A helical surface that mixes leucine, valine and phenylalanine with charged side chains poses a double problem: a binder has to cover the nonpolar groups while accommodating the charges beside them. The target here is restriction endonuclease subunit S from the Terrabacteria group, possibly a single domain of it. All structures and binding outcomes below come from computation, and none is an experimental measurement.

Target sequence: MTWQQRKLGDLASFSKGSGYSKKDLTSEGIPVILYGRLYTGYETIIKSIDTFSQKEKSSVYSTGRDVIVPASGETAEDIARASVVSKKGVALGSDLNIITPTKNIDPTFLALNISNGTPHKEMAKRAQGKSIVHLHNADLVQIMLKYPSLREQKKVSQQFEKLDALITLHQHKIDNLKLLKRALLQKMFV

Starting sequence of the 64-residue minibinder: IFDKLERMIAAPTVDEDEGFAAVGAGLDENIQKSKENPGDKATEKEVLANTKITVALFEKVVSQ

The two are predicted to dock like this:
Amino acid sequence: MTWQQRKLGDLASFSKGSGYSKKDLTSEGIPVILYGRLYTGYETIIKSIDTFSQKEKSSVYSTGRDVIVPASGETAEDIARASVVSKKGVALGSDLNIITPTKNIDPTFLALNISNGTPHKEMAKRAQGKSIVHLHNADLVQIMLKYPSLREQKKVSQQFEKLDALITLHQHKIDNLKLLKRALLQKMFV
Amino acid sequence: IFDKLERMIAAPTVDEDEGFAAVGAGLDENIQKSKENPGDKATEKEVLANTKITVALFEKVVSQ
């Protein structure tokens, strides 16, 4: 496969979550994602939302192609993670960095890169040395992304979705499959 | 199916489209076997071994 390299700032638009915080959550209402969702039951693709608000607020709403990254966290290693919000119209709350890639970048491929590849290591390095770990869009725009054609990105992403489905089917005996996936991701996204 | 994947790994090169199709088929086979035999320890061991073969082909296809 032939890989290109460009700054993430040239491959995406960037925004920040707003409007909703933990105090606004209710048992029903509009779907809301807050930054804590990326630390509880982490998923590369967030397909279903179980947090809501009945309050009507001005916010930033998902397009179905957004990649979200926590803006704050406990450690540099943990903050450098990304999830796709595949559902459109989800309110994206405070303390989220929002990356909406161009049509040439598959959102799942980007989330895999950020969470596991050289982008993960670079993001963690930029967050290190702080008493409270933060990442901002100004840090994210400078990350170098290596990527093949969009068609090839989608092929790679499809295989990881299948591998994650297999891991889920073996929930209570998953350590070996998780290790195999982790090793593959570290080799693939250099 | 996994004998085919092993032959593709051993070959000097693998056609990219054939490689991705074989990787997908290997993962699909393991998913189906897991669904048919939930909690079966022999199945879990077989699925792990076959997933290692499938991941090796996946890595080869991407790294070519």

The binder meets the target through its second and third helices. All mutations are in the binder, residues numbered above 64 belong to the target, and each candidate is compared with the parent sequence, the best design up to that point.

The first candidate, E6K with N30S, outperforms the starting sequence in silico. The smaller Ser30 rests against Leu166 as Asn30 did, while position 6, in the first helix, has no steady target contact with either charge. Elsewhere, Leu27 gains contact with Leu163 and Glu44 with Ile174. This may reflect closer seating, though neither mutation can be credited alone. Both enter the parent sequence.

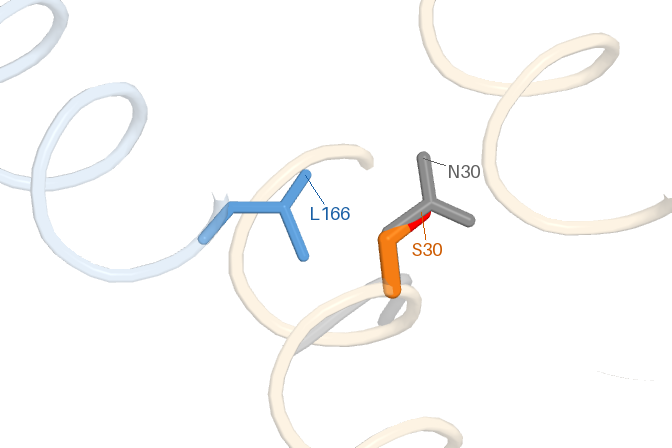
N30S beside target Leu166, with the old side chain in gray, the new one in orange and the target in blue. Each close-up shows one of several predicted models, with close polar atoms joined by dashes; the text follows the consensus of the predictions, so the two can differ.

L27F with E29Y scores below the parent sequence. In the second helix, Phe27 covers the same Gln159, Lys162 and Leu163 as the leucine, and position 29 stays off the target. Glu44 loses Ile174, but the contacts offer little further explanation.

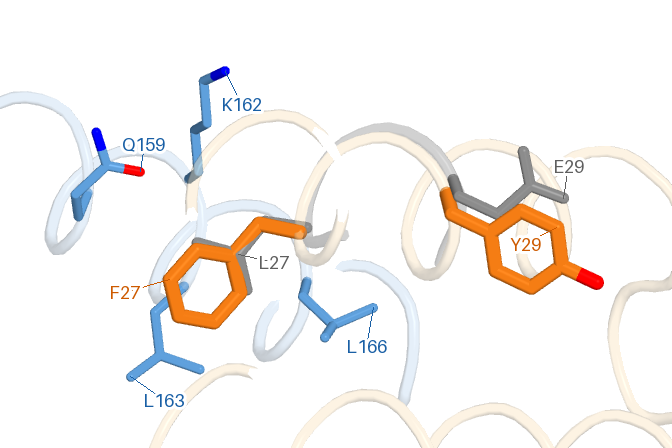
L27F and E29Y with target Gln159, Lys162, Leu163 and Leu166.

E44D with V62L, both in the third helix, is predicted to be deleterious. The shorter Asp44 keeps His170 and forms a salt bridge with Lys173, but gives up Ile174. Leu62 keeps the target's Met1 and trades Met188 for Val156, while Phe58 also loses Met188. The new ion pair apparently cannot offset the disturbed nonpolar packing.

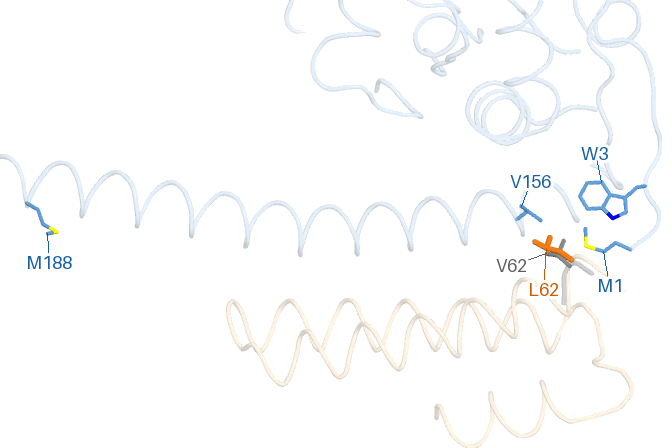
V62L with target Met1, Trp3, Val156 and Met188.

Pairing L27F with V61I is predicted to be neutral. Phe27 again keeps the leucine's partners, and Ile61, like the valine, only grazes the target's Met1. Phe20 picks up Gln159 without evident benefit, and the parent sequence stands.

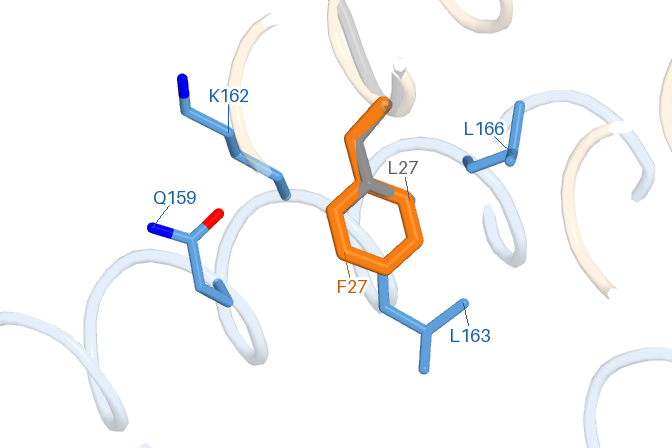
L27F with target Gln159, Lys162, Leu163 and Leu166.

The combination of E16D, D17N and S34T underperforms badly in silico. In the second helix, Asn17 reduces a salt bridge with Arg151 to a hydrogen bond. Asp16 takes over the ion pair but remains near the like-charged Glu152. Thr34 preserves the serine's contact with Leu169 and hydrogen bond to His170. The relocated charge may be less favorable, or the branched threonine may suit the helix poorly.

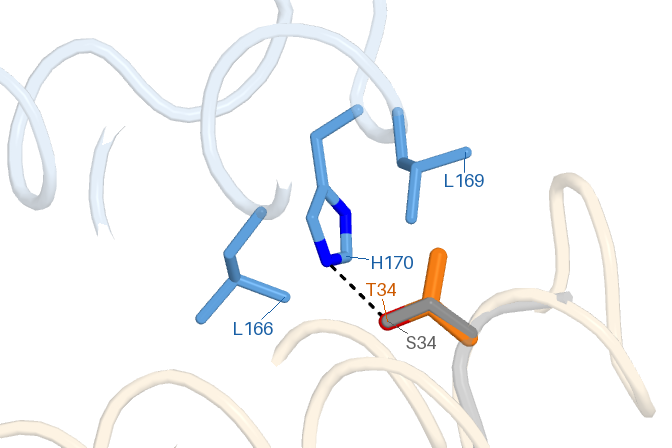
S34T with target Leu166, Leu169 and His170.

L48Y with V62I scores far below the parent sequence. Leu48 lies against Asn176 and Leu177, whereas the tyrosine retains only Asn176, and Glu44 slips off Ile174. Ile62 keeps the valine's contacts with target Met1 and Met188. A poor fit for the rigid aromatic ring is plausible, although the isoleucine could contribute.

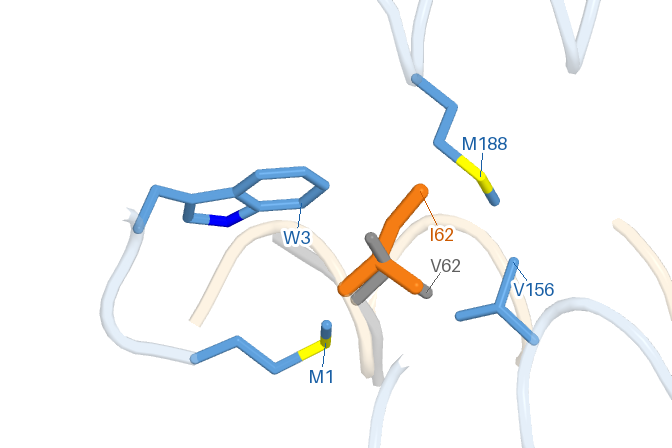
V62I with target Met1, Trp3, Val156 and Met188.

Together, F20P, D28N and G39Y are predicted to destabilize the complex severely, and no reliable binding arrangement emerges. In the parent sequence, Phe20 covers target Met1, Lys155 and Val156, Asp28 pairs with Lys162, and Gly39 sits in a loop without steady target contact. Proline removes both the ring and a helical backbone hydrogen bond, asparagine removes the charge, and tyrosine may strain the loop. Any of these could be responsible.

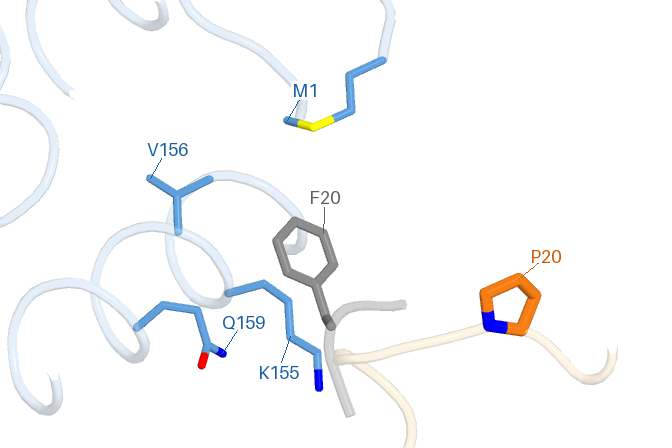
F20P laid onto the parent's pose, with target Met1, Lys155, Val156 and Gln159.

T51F with F58M also falls far below the parent sequence, leaving the binder's placement uncertain. Thr51 ordinarily touches Leu177 and Leu180, while Phe58 sits among Val156, Gln159, Phe160, Leu184 and Met188. A flexible methionine may fill that largely nonpolar site less well than a flat ring, and the added bulk at 51 could compound the problem.

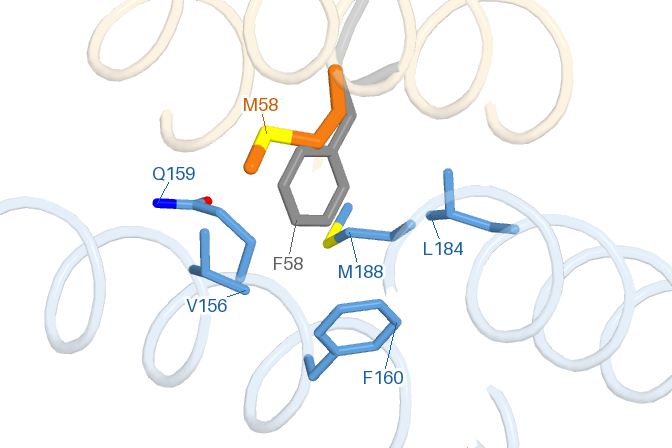
F58M laid onto the parent's pose, with target Val156, Gln159, Phe160, Leu184 and Met188.

The candidate carrying L5M, L27F and E29Y is predicted to be beneficial. Phe27 keeps Gln159, Lys162 and Leu163, positions 5 and 29 make no steady target contact, and Leu48 loses Leu177. L27F with E29Y underperformed on this same parent, so L5M makes the difference in this background. The contacts do not show why, though it might alter how the first helix supports the others. All three mutations are carried forward.

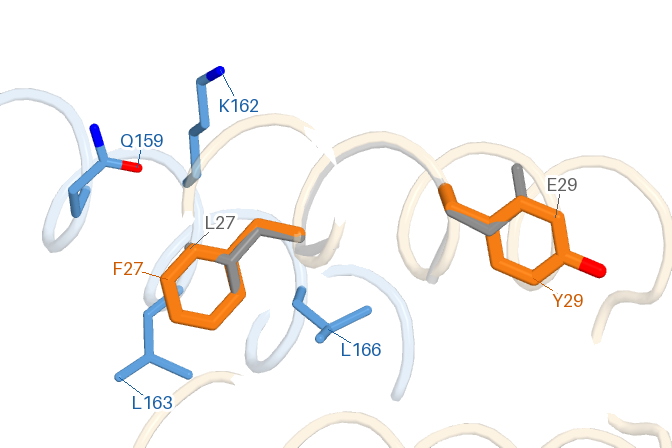
L27F and E29Y with target Gln159, Lys162, Leu163 and Leu166.

With V23Y and E59K, the design scores far below the new parent sequence and cannot be placed with confidence. Val23 had nestled against Gln159, where tyrosine may be too large. Glu59 had touched Leu184 and formed a salt bridge with Lys187, so a lysine there would be expected to turn attraction into repulsion.

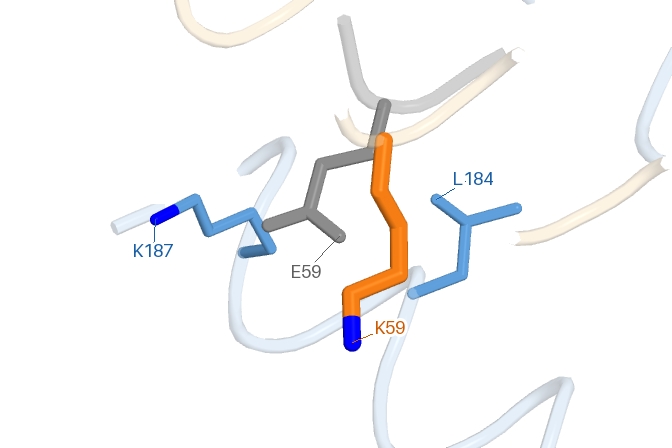
E59K with target Leu184 and Lys187.

I1M with K4E scores above the parent sequence. Neither the binder's N-terminal residue nor position 4 touches the target steadily, before or after, so the contacts leave the gain unexplained. Glutamate near the start of a helix can complement the helix dipole, which might help the binder's own fold. Both mutations are kept.

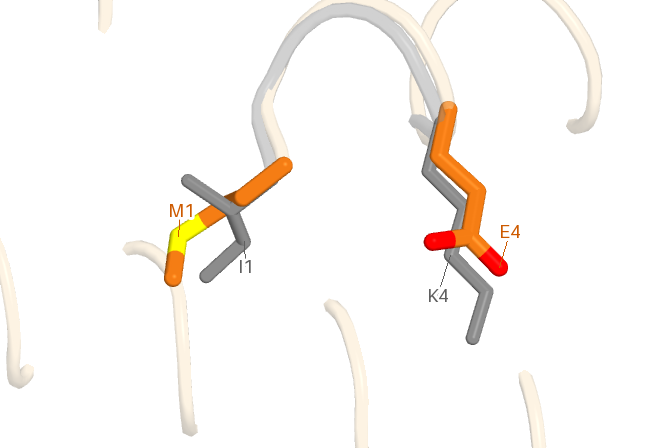
I1M and K4E, with no target residue close enough to be drawn.

V23G with F58M is predicted to be strongly deleterious, with no dependable pose. Glycine removes the side chain that met Gln159 and tends to loosen helices, while methionine again replaces the ring beside Phe160, Leu184 and Met188. The recurrence casts suspicion on F58M without isolating it.

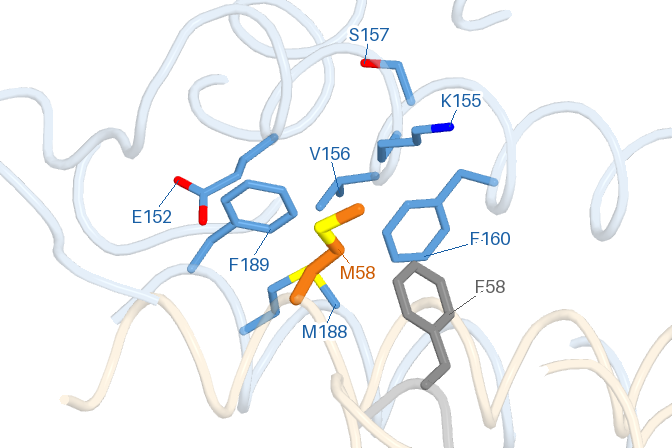
F58M laid onto the parent's pose, with target residues including Val156, Phe160, Met188 and Phe189.

E16V with T51F underperforms in silico. Val16 escapes the repulsion from Glu152 and touches the target's Met1, and Phe20 gains Gln159. Where Thr51 met only Leu177, Phe51 also reaches Leu163, Leu166 and Leu180. These apparent gains do not explain the result, although the ring may crowd the interface. A pose survives with Phe51 here, which adds to the suspicion on F58M.

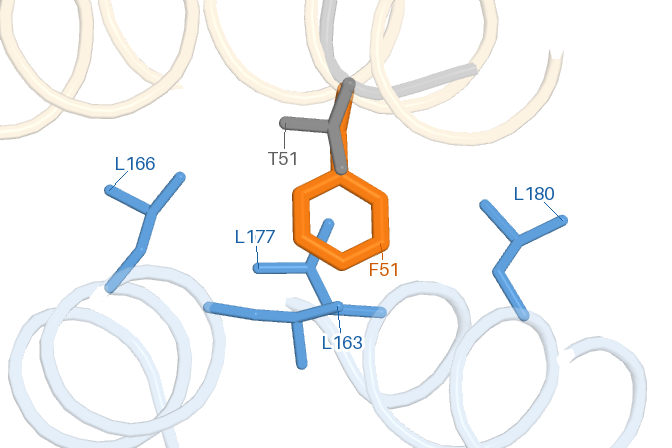
T51F with target Leu163, Leu166, Leu177 and Leu180.

V47N with T51Y is predicted to destabilize the complex markedly. Asn47 exchanges the valine's packing against Leu166 and His170 for a hydrogen bond to His170. Tyr51 spreads from Leu177 to Leu166 and Leu180, and Glu44 shifts from Ile174 to His170. Bringing an amide and a hydroxyl toward these leucines probably carries a desolvation cost.

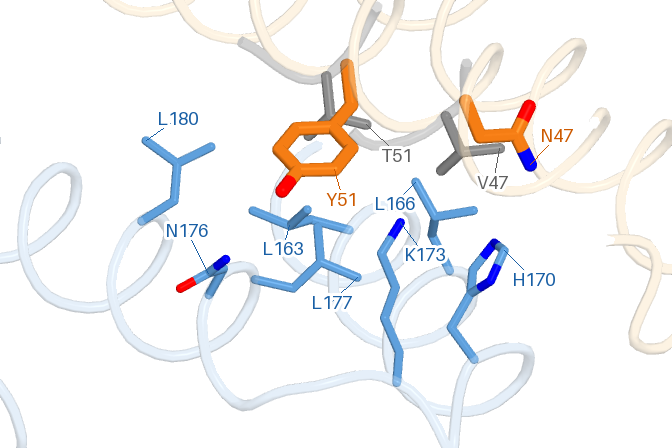
T51Y and V47N with target residues including Leu166, His170, Leu177 and Leu180.

E44T, L48W and F58I together score far below the parent sequence, and the pose becomes unreliable. They replace the side chains that meet Ile174, Asn176 and the site around Phe160, respectively. Isoleucine is nonpolar but lacks the ring's reach, and tryptophan may be oversized at 48. Their separate effects are unresolved.

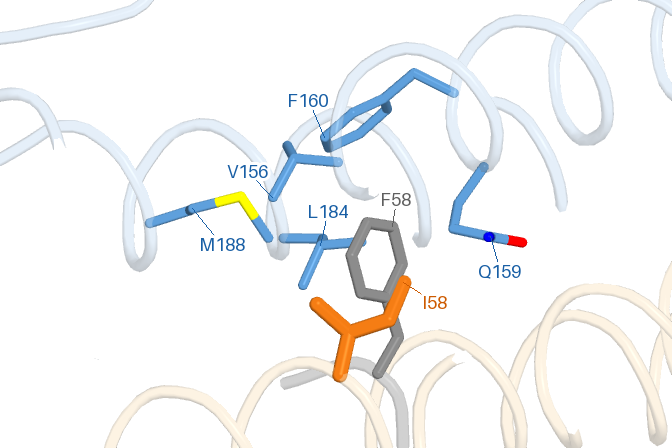
F58I laid onto the parent's pose, with target Val156, Gln159, Phe160, Leu184 and Met188.

E16T with L48K is predicted to be deleterious. Thr16 sheds the unfavorable charge but only brushes target Met1 and Glu152. Lys48 loses the leucine's contact with Asn176 and finds no steady partner. The lost packing may outweigh any electrostatic relief.

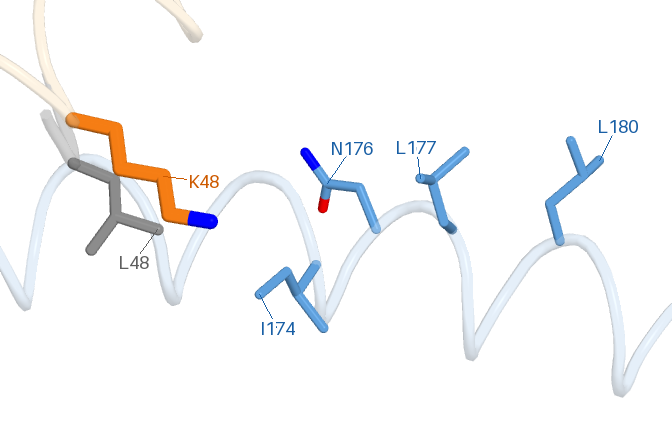
L48K with target Ile174, Asn176, Leu177 and Leu180.

The best design overall carries I1M, K4E, L5M, E6K, L27F, E29Y and N30S. It scores far above the starting sequence, with a confidently predicted interface.

Final sequence: MFDEMKRMIAAPTVDEDEGFAAVGAGFDYSIQKSKENPGDKATEKEVLANTKITVALFEKVVSQ

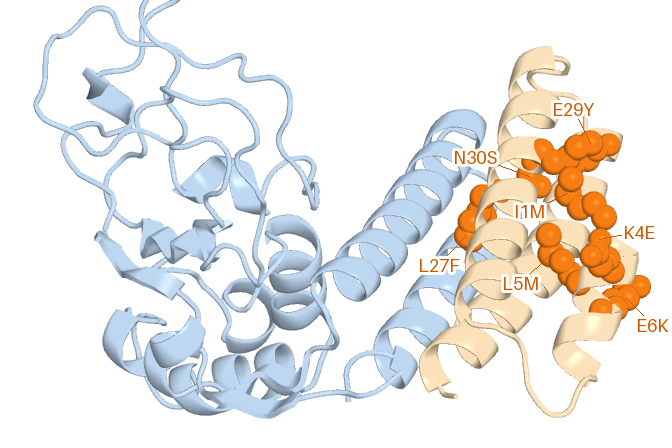
The final complex, with the target in pale blue, the binder in pale orange and side chains that differ from the start as orange spheres.

Against this target, the predictions favor aromatic rings at binder positions 20 and 58, covering the nonpolar surface around Val156, Phe160 and Met188. Around them belong modest aliphatic side chains: Val23, Ile31, Val47, Leu48, Val55 and Val62. Position 27 accepts leucine or phenylalanine, while small Ser30, Ser34 and Thr51 fit along the target's leucines, with Ser34 hydrogen bonding to His170. Acidic Asp17, Asp28 and Glu59 complement Arg151, Lys162 and Lys187. These preferences are inferred from contacts and from mutations made in groups, and Ile31 and Val55 were never varied.

The predictions argue against replacing either of the rings at 20 and 58, adding aromatic bulk at 23, 48 or 51, removing the paired acidic charges, or putting proline or glycine in place of interface side chains. Extra contacts alone are no guarantee of better predicted binding, and with the interface preserved, changes in and near the first helix can improve it without touching the target.